The target was a Mov34/MPN/PAD-1 family protein.

Target sequence: MYKIKREVLGAIIEASKNTYPHEFFGVLGGSPGEKIVDELIVVPATYGRNFTLIKSHLIPFDSKMIGTVHSHPSYSSRPSKQDIATFGKMGSIHLIIAYPFNSESFNAFDSKGIKTAIELI

Starting binder sequence: MIRIKPGSTLYLRGKNEPPIVARSSREYMAAIKEIVEKAEVGEELEYTLELVDEDGRVEVYRASLLRLPDGFLISEERQ

All structures and binding effects described here were computed rather than measured.

## Step 1: Leu73

The first mutant carried serine in place of the binder's Leu73; predicted binding was greatly diminished. On strand 5, the leucine had rested against target residues Val43, Phe51 and Leu53, whereas the mutant could not be placed reliably on the target. A small polar side chain probably covered this hydrophobic patch poorly. The starting design remained the reference, the best design so far and the basis for the next swap.

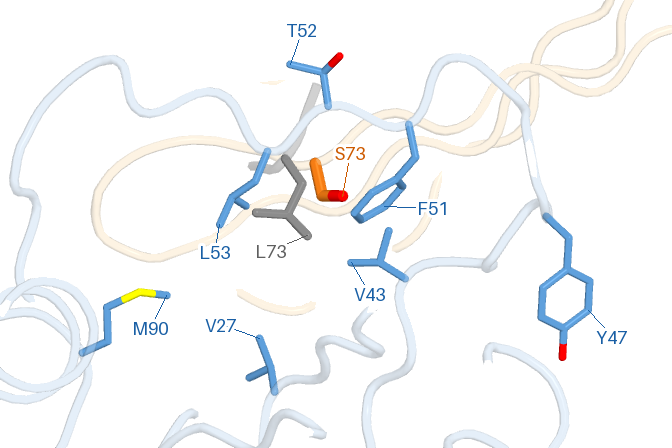
Serine (new, orange) in place of Leu73 (old, gray), with target residues in blue, including Val43, Phe51 and Leu53. These views use one predicted model apiece and draw its polar contacts as dashes; the description keeps to bonds found in a majority of the models.

## Step 2: Glu44, Ile74 and Ser75

The variant with valine in place of Glu44, alanine in place of Ile74 and threonine in place of Ser75 was predicted to engage the target far more strongly than the reference did. On binder strand 3, position 44 gave up packing and a hydrogen bond with target Tyr47 and met target Pro44 instead. On strand 5, Ala74 no longer packed against target Thr52 but kept their backbone hydrogen bond. Thr75 lost serine's hydrogen bond to the backbone of target Asn50, stayed against Tyr47 and reached Phe51, perhaps through its extra methyl group.

Elsewhere, binder Ser64 gained hydrogen bonds to target Tyr47, and binder Glu37 touched target Leu58. No single swap could be credited, and all three were carried forward in the new reference.

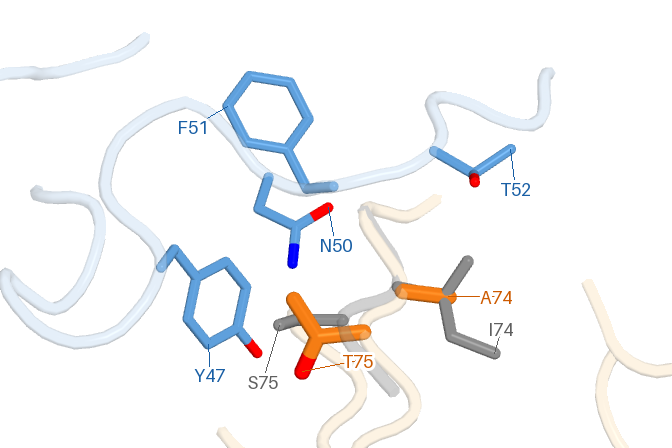
Threonine in place of Ser75 and alanine in place of Ile74, with target Tyr47, Asn50, Phe51 and Thr52.

## Step 3: Phe72

When it came to tryptophan in place of Phe72, modelled binding became much worse. This strand 5 residue had held target Ile54 through both packing and a backbone hydrogen bond. The tryptophan lay against target Phe51 instead, and the binder shifted, losing the contact of its Glu37 with target Leu58 and the backbone hydrogen bond between its Ser64 and target Tyr47. The larger ring may have been incompatible with the original strand pairing, and it was not kept.

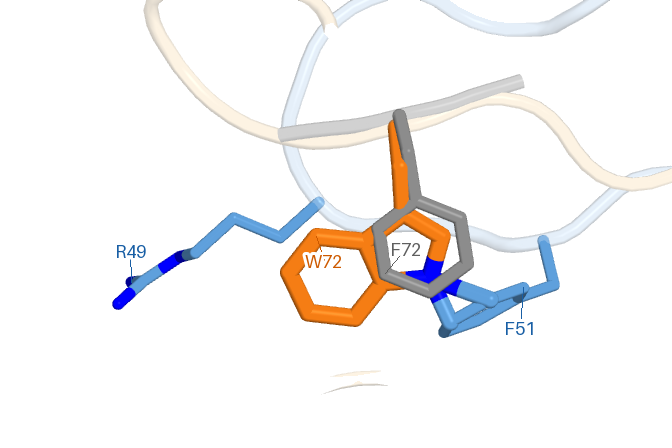
Tryptophan in place of Phe72, with the old binder laid onto the new pose beside target Arg49 and Phe51.

## Step 4: Pro69

The next mutant had glycine in place of Pro69; computed binding fell sharply. From the loop between binder strands 4 and 5, the proline had contacted target Ile41, Ser63 and Lys64. No dependable complex emerged with glycine, which plausibly removed both a packing surface and a restraint on the loop's shape. Proline was retained.

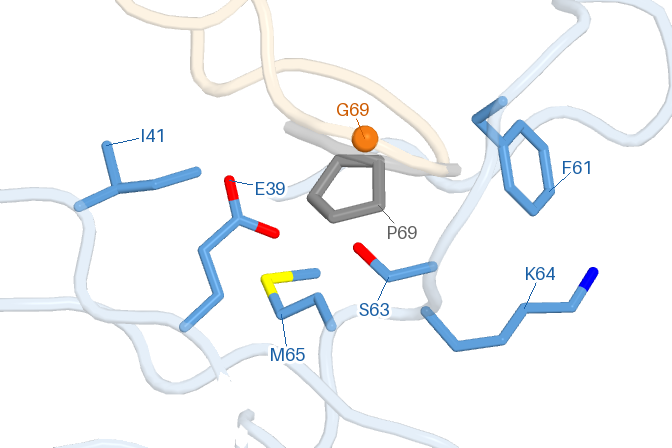
Glycine in place of Pro69, with target residues including Ile41, Ser63 and Lys64.

## Step 5: Leu73

The variant with phenylalanine in place of Leu73 was predicted to bind far less strongly than the reference, and was discarded. The leucine had sat among target Val43, Tyr47, Phe51 and Leu53, while the variant's position on the target was uncertain. Hydrophobicity alone seemed insufficient here, perhaps because a rigid aromatic ring was too bulky for the space.

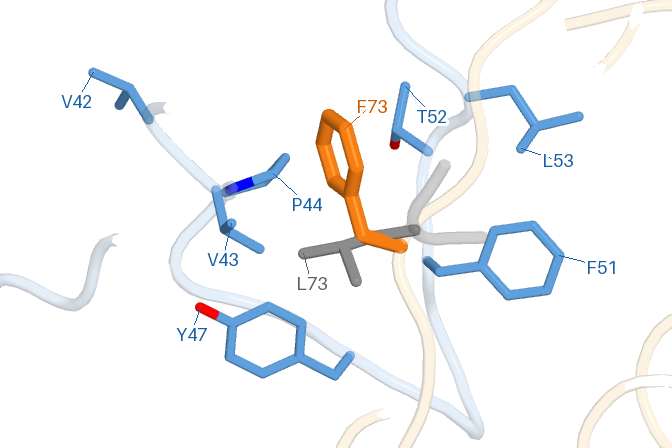
Phenylalanine in place of Leu73, shown with target Val43, Tyr47, Phe51 and Leu53.

## Step 6: Leu66, Arg67 and Asp70

With phenylalanine in place of Leu66, serine in place of Arg67 and asparagine in place of Asp70, predicted binding worsened greatly. On binder strand 4, Leu66 had covered target Ile41, Val43 and Tyr47, while Arg67 only grazed target Ile41 and Phe61. In the binder's loop, Asp70 had lain against target Lys55 and Lys64, forming a salt bridge with Lys55 and hydrogen bonds to the backbones of Ser56 and Met65.

The variant gave no trustworthy arrangement and was set aside. Crowding at position 66 or the lost charge at 70 could have contributed, but the effects were not separable.

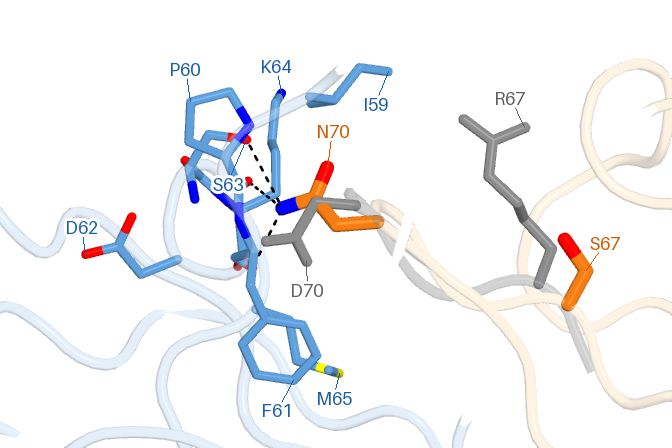
Asparagine in place of Asp70 and serine in place of Arg67, with the target segment from Ile59 to Met65.

## Step 7: Pro69

This mutant carried aspartate in place of Pro69; expected binding was much reduced. Proline's packing against target Ile41, Ser63 and Lys64 gave way to an unresolved binding mode. Although a lysine lay nearby, a negative charge did not compensate. Together with the glycine result, this suggested a need for proline's compact, rigid ring, which stayed in the reference.

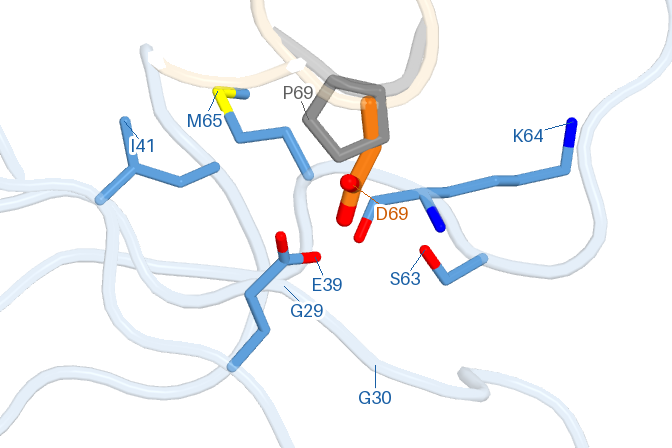
Aspartate in place of Pro69, overlaid on the earlier design's pose near target Ile41, Ser63 and Lys64.

## Step 8: Leu73

The variant with valine in place of Leu73 engaged the target, as modelled, far more weakly than the reference did. It had no well-defined placement, and the shorter side chain probably could not span target Val43, Tyr47, Phe51 and Leu53 as leucine had. With serine, phenylalanine and valine all disfavored, the site appeared to select for size and shape as well as hydrophobicity. Leucine was kept.

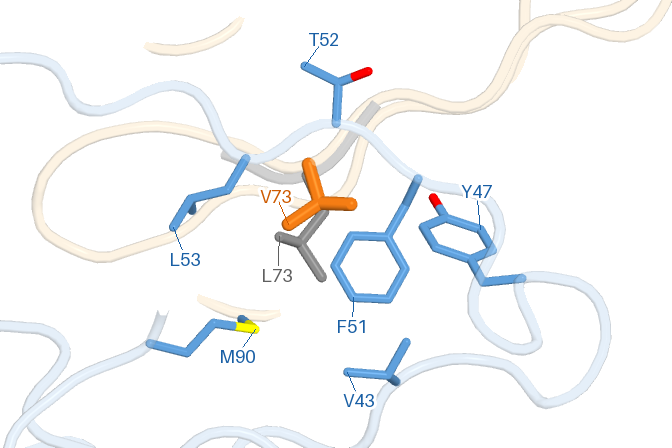
Valine in place of Leu73, superposed on the earlier design's pose with target Val43, Tyr47, Phe51 and Leu53.

## Step 9: Leu66, Phe72 and Leu73

As for methionine in place of Leu66, arginine in place of Phe72 and phenylalanine in place of Leu73, computed binding became far worse. The original residues had together covered target Ile41, Val43, Tyr47, Phe51, Leu53 and Ile54, and no reliable contacts could be assigned to their replacements. Phenylalanine at 73 had already been damaging alone, so little could be inferred about the other swaps. None was adopted.

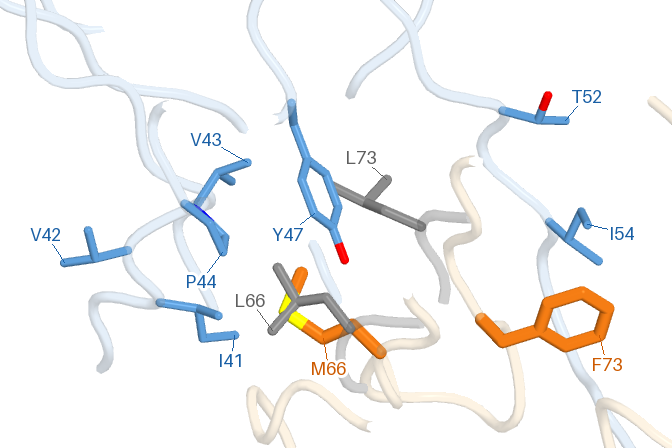
Phenylalanine in place of Leu73 and methionine in place of Leu66, laid onto the earlier design's pose with target Ile41, Val43 and Tyr47.

## Step 10: Gly71

The mutant had threonine in place of Gly71; predicted binding dropped steeply. At the start of binder strand 5, glycine had only brushed target Ile54, Lys55 and Ser56, so its contacts did not explain why the mutant lacked a convincing fit. A branched side chain may have crowded the neighboring backbones or distorted the turn. The reference was unchanged.

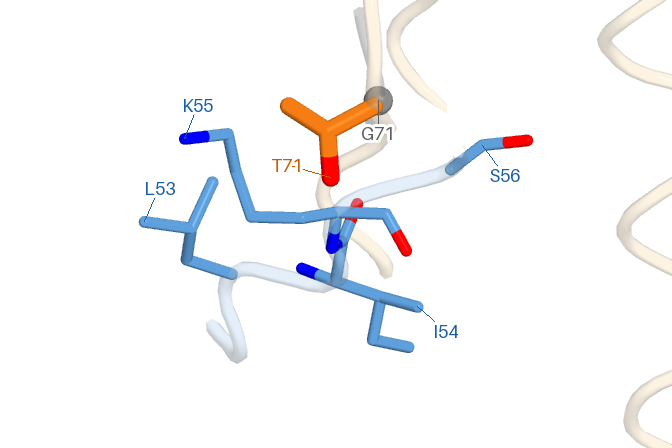
Threonine in place of Gly71, overlaid on the earlier design's pose beside target Leu53 to Ser56.

## Step 11: Leu66

The variant with alanine in place of Leu66 was expected to hold the target far less strongly than the reference did. Leucine had bridged target Ile41, Val43 and Tyr47, and without it the binder could not be positioned with confidence. A methyl group was presumably too short to cover that nonpolar surface, and the swap was dropped.

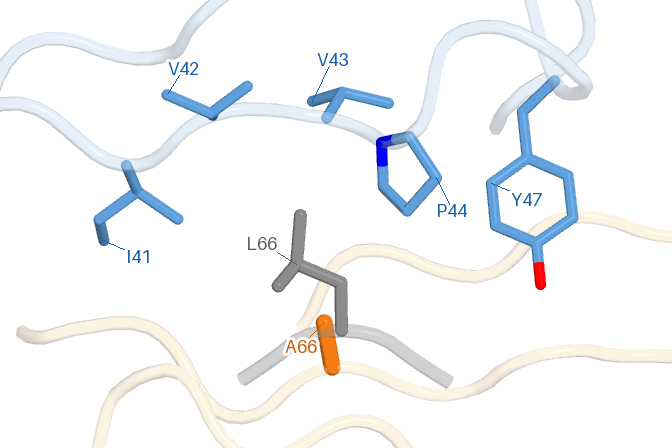
Alanine in place of Leu66, with target residues including Ile41, Val43 and Tyr47.

## Step 12: Ser64

In the case of arginine in place of Ser64, modelled binding deteriorated severely. On binder strand 4, serine had packed against target Tyr47 and hydrogen-bonded to it, whereas arginine yielded no credible complex. Such a close approach to the tyrosine probably suited a small polar group better than a long charged one. Serine was retained.

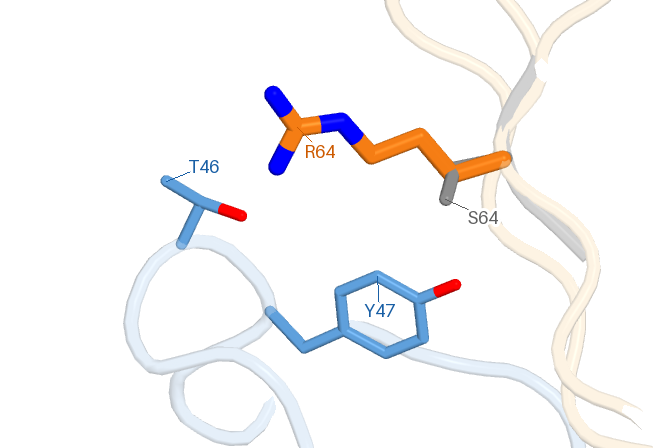
Arginine in place of Ser64, superposed on the earlier design's pose with target Thr46 and Tyr47.

## Step 13: Leu65, Asp70 and Ala74

This mutant combined methionine in place of Leu65, leucine in place of Asp70 and leucine in place of Ala74; predicted binding was greatly weakened. Leu65, on binder strand 4, had scarcely met target Tyr47, and Ala74 had bonded to target Thr52 through the backbone. Removing Asp70's charge beside target Lys55 and Lys64 was a plausible cost, but with several swaps and no settled pose the cause remained open. The reference stood.

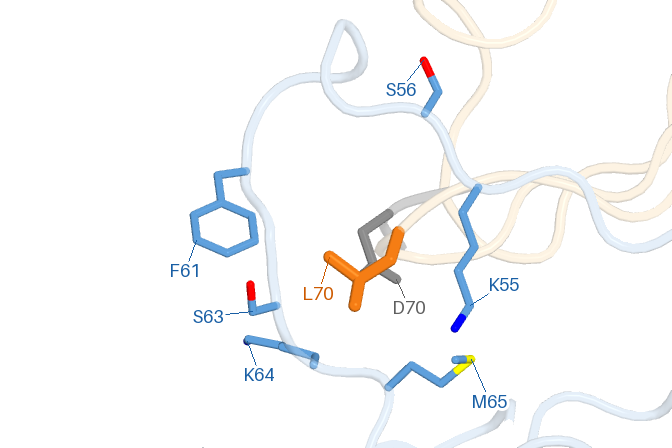
Leucine in place of Asp70, shown with target Lys55, Ser56, Lys64 and Met65.

## Step 14: Ser64, Pro69 and Asp70

The variant with glutamine in place of Ser64, tyrosine in place of Pro69 and glutamate in place of Asp70 was computed to bind far less strongly than the reference. Its contacts could not be established. Each swap enlarged a residue that had fitted against the target, at Tyr47, Ile41 and Lys55 respectively, so crowding was possible at any of these sites. None was carried forward.

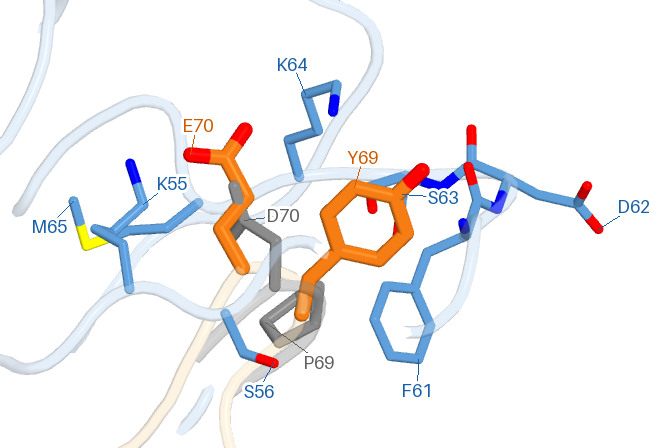
Tyrosine in place of Pro69 and glutamate in place of Asp70, laid onto the earlier design's pose near target Lys55, Ser63 and Lys64.

## Step 15: Val44, Asp70 and Phe72

When it came to isoleucine in place of Val44, glutamate in place of Asp70 and tyrosine in place of Phe72, predicted binding became much poorer. The original residues had contacts that included target Pro44, Lys55 and Ile54 respectively, while the variant had no secure placement. All three swaps were conservative, suggesting that at least one site had little tolerance for extra length or polarity. They were not kept.

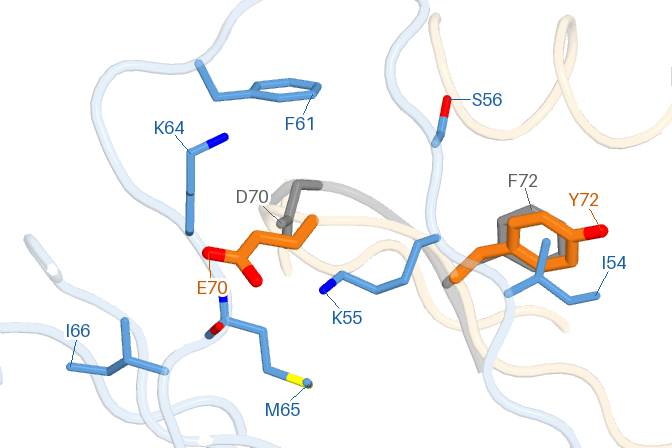
Glutamate in place of Asp70 and tyrosine in place of Phe72, overlaid on the earlier design's pose with target Ile54, Lys55 and Ser56.

## Step 16: Glu37

The mutant carried leucine in place of Glu37; predicted binding was enhanced. On binder helix 1, glutamate had touched target Leu58 and Ile59, whereas leucine met only Ile59. Binder Leu68 also reached target Met65, and the backbone hydrogen bond between binder Ser64 and target Tyr47 was lost. A nonpolar side chain probably suited the isoleucine better than a carboxylate had. This variant became the reference.

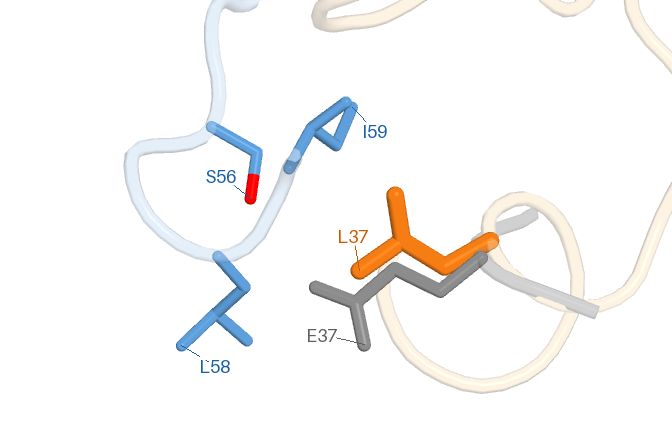
Leucine in place of Glu37, with target Ser56, Leu58 and Ile59.

## The resulting design

The best design combined Val44, Ala74 and Thr75 from step 2 with Leu37 from step 16. Its interface was modelled with confidence, and it was predicted to bind far better than the starting design.

Final binder sequence: MIRIKPGSTLYLRGKNEPPIVARSSREYMAAIKEIVLKAEVGEVLEYTLELVDEDGRVEVYRASLLRLPDGFLATEERQ

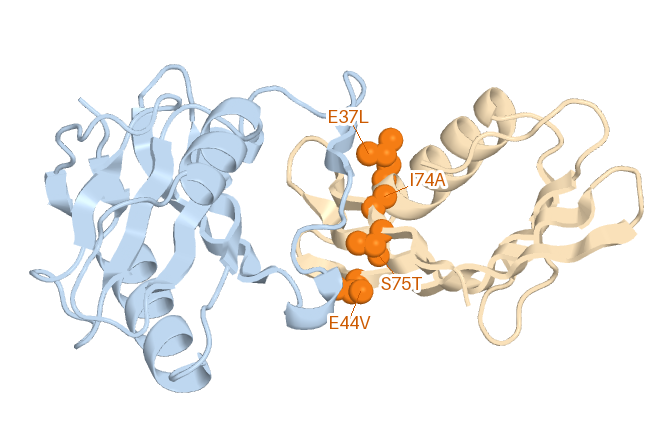
The whole final complex, with the target pale blue, the binder pale orange and side chains that differ from the start as orange spheres.

The predictions favored a binder that paired its backbone at positions 70, 72 and 74 with target Ser56, Ile54 and Thr52, and covered the adjoining hydrophobic surface with closely fitted side chains. These were Leu73 against target Val43, Phe51 and Leu53, Leu66 against target Ile41, Val43 and Tyr47, and Phe72 against target Ile54. Binder Leu68 extended this cover but was never varied. Also favored were a small polar Ser64 beside target Tyr47, a nonpolar Leu37 beside target Ile59, and a turn containing Pro69 and Gly71. Support for binder Asp70, Val44, Ala74 and Thr75 came only from combined swaps.

The changes to avoid, on these predictions, were shortening the binder's Leu66 or Leu73, adding bulk at positions 64, 71, 72 or 73, and replacing the proline of the turn.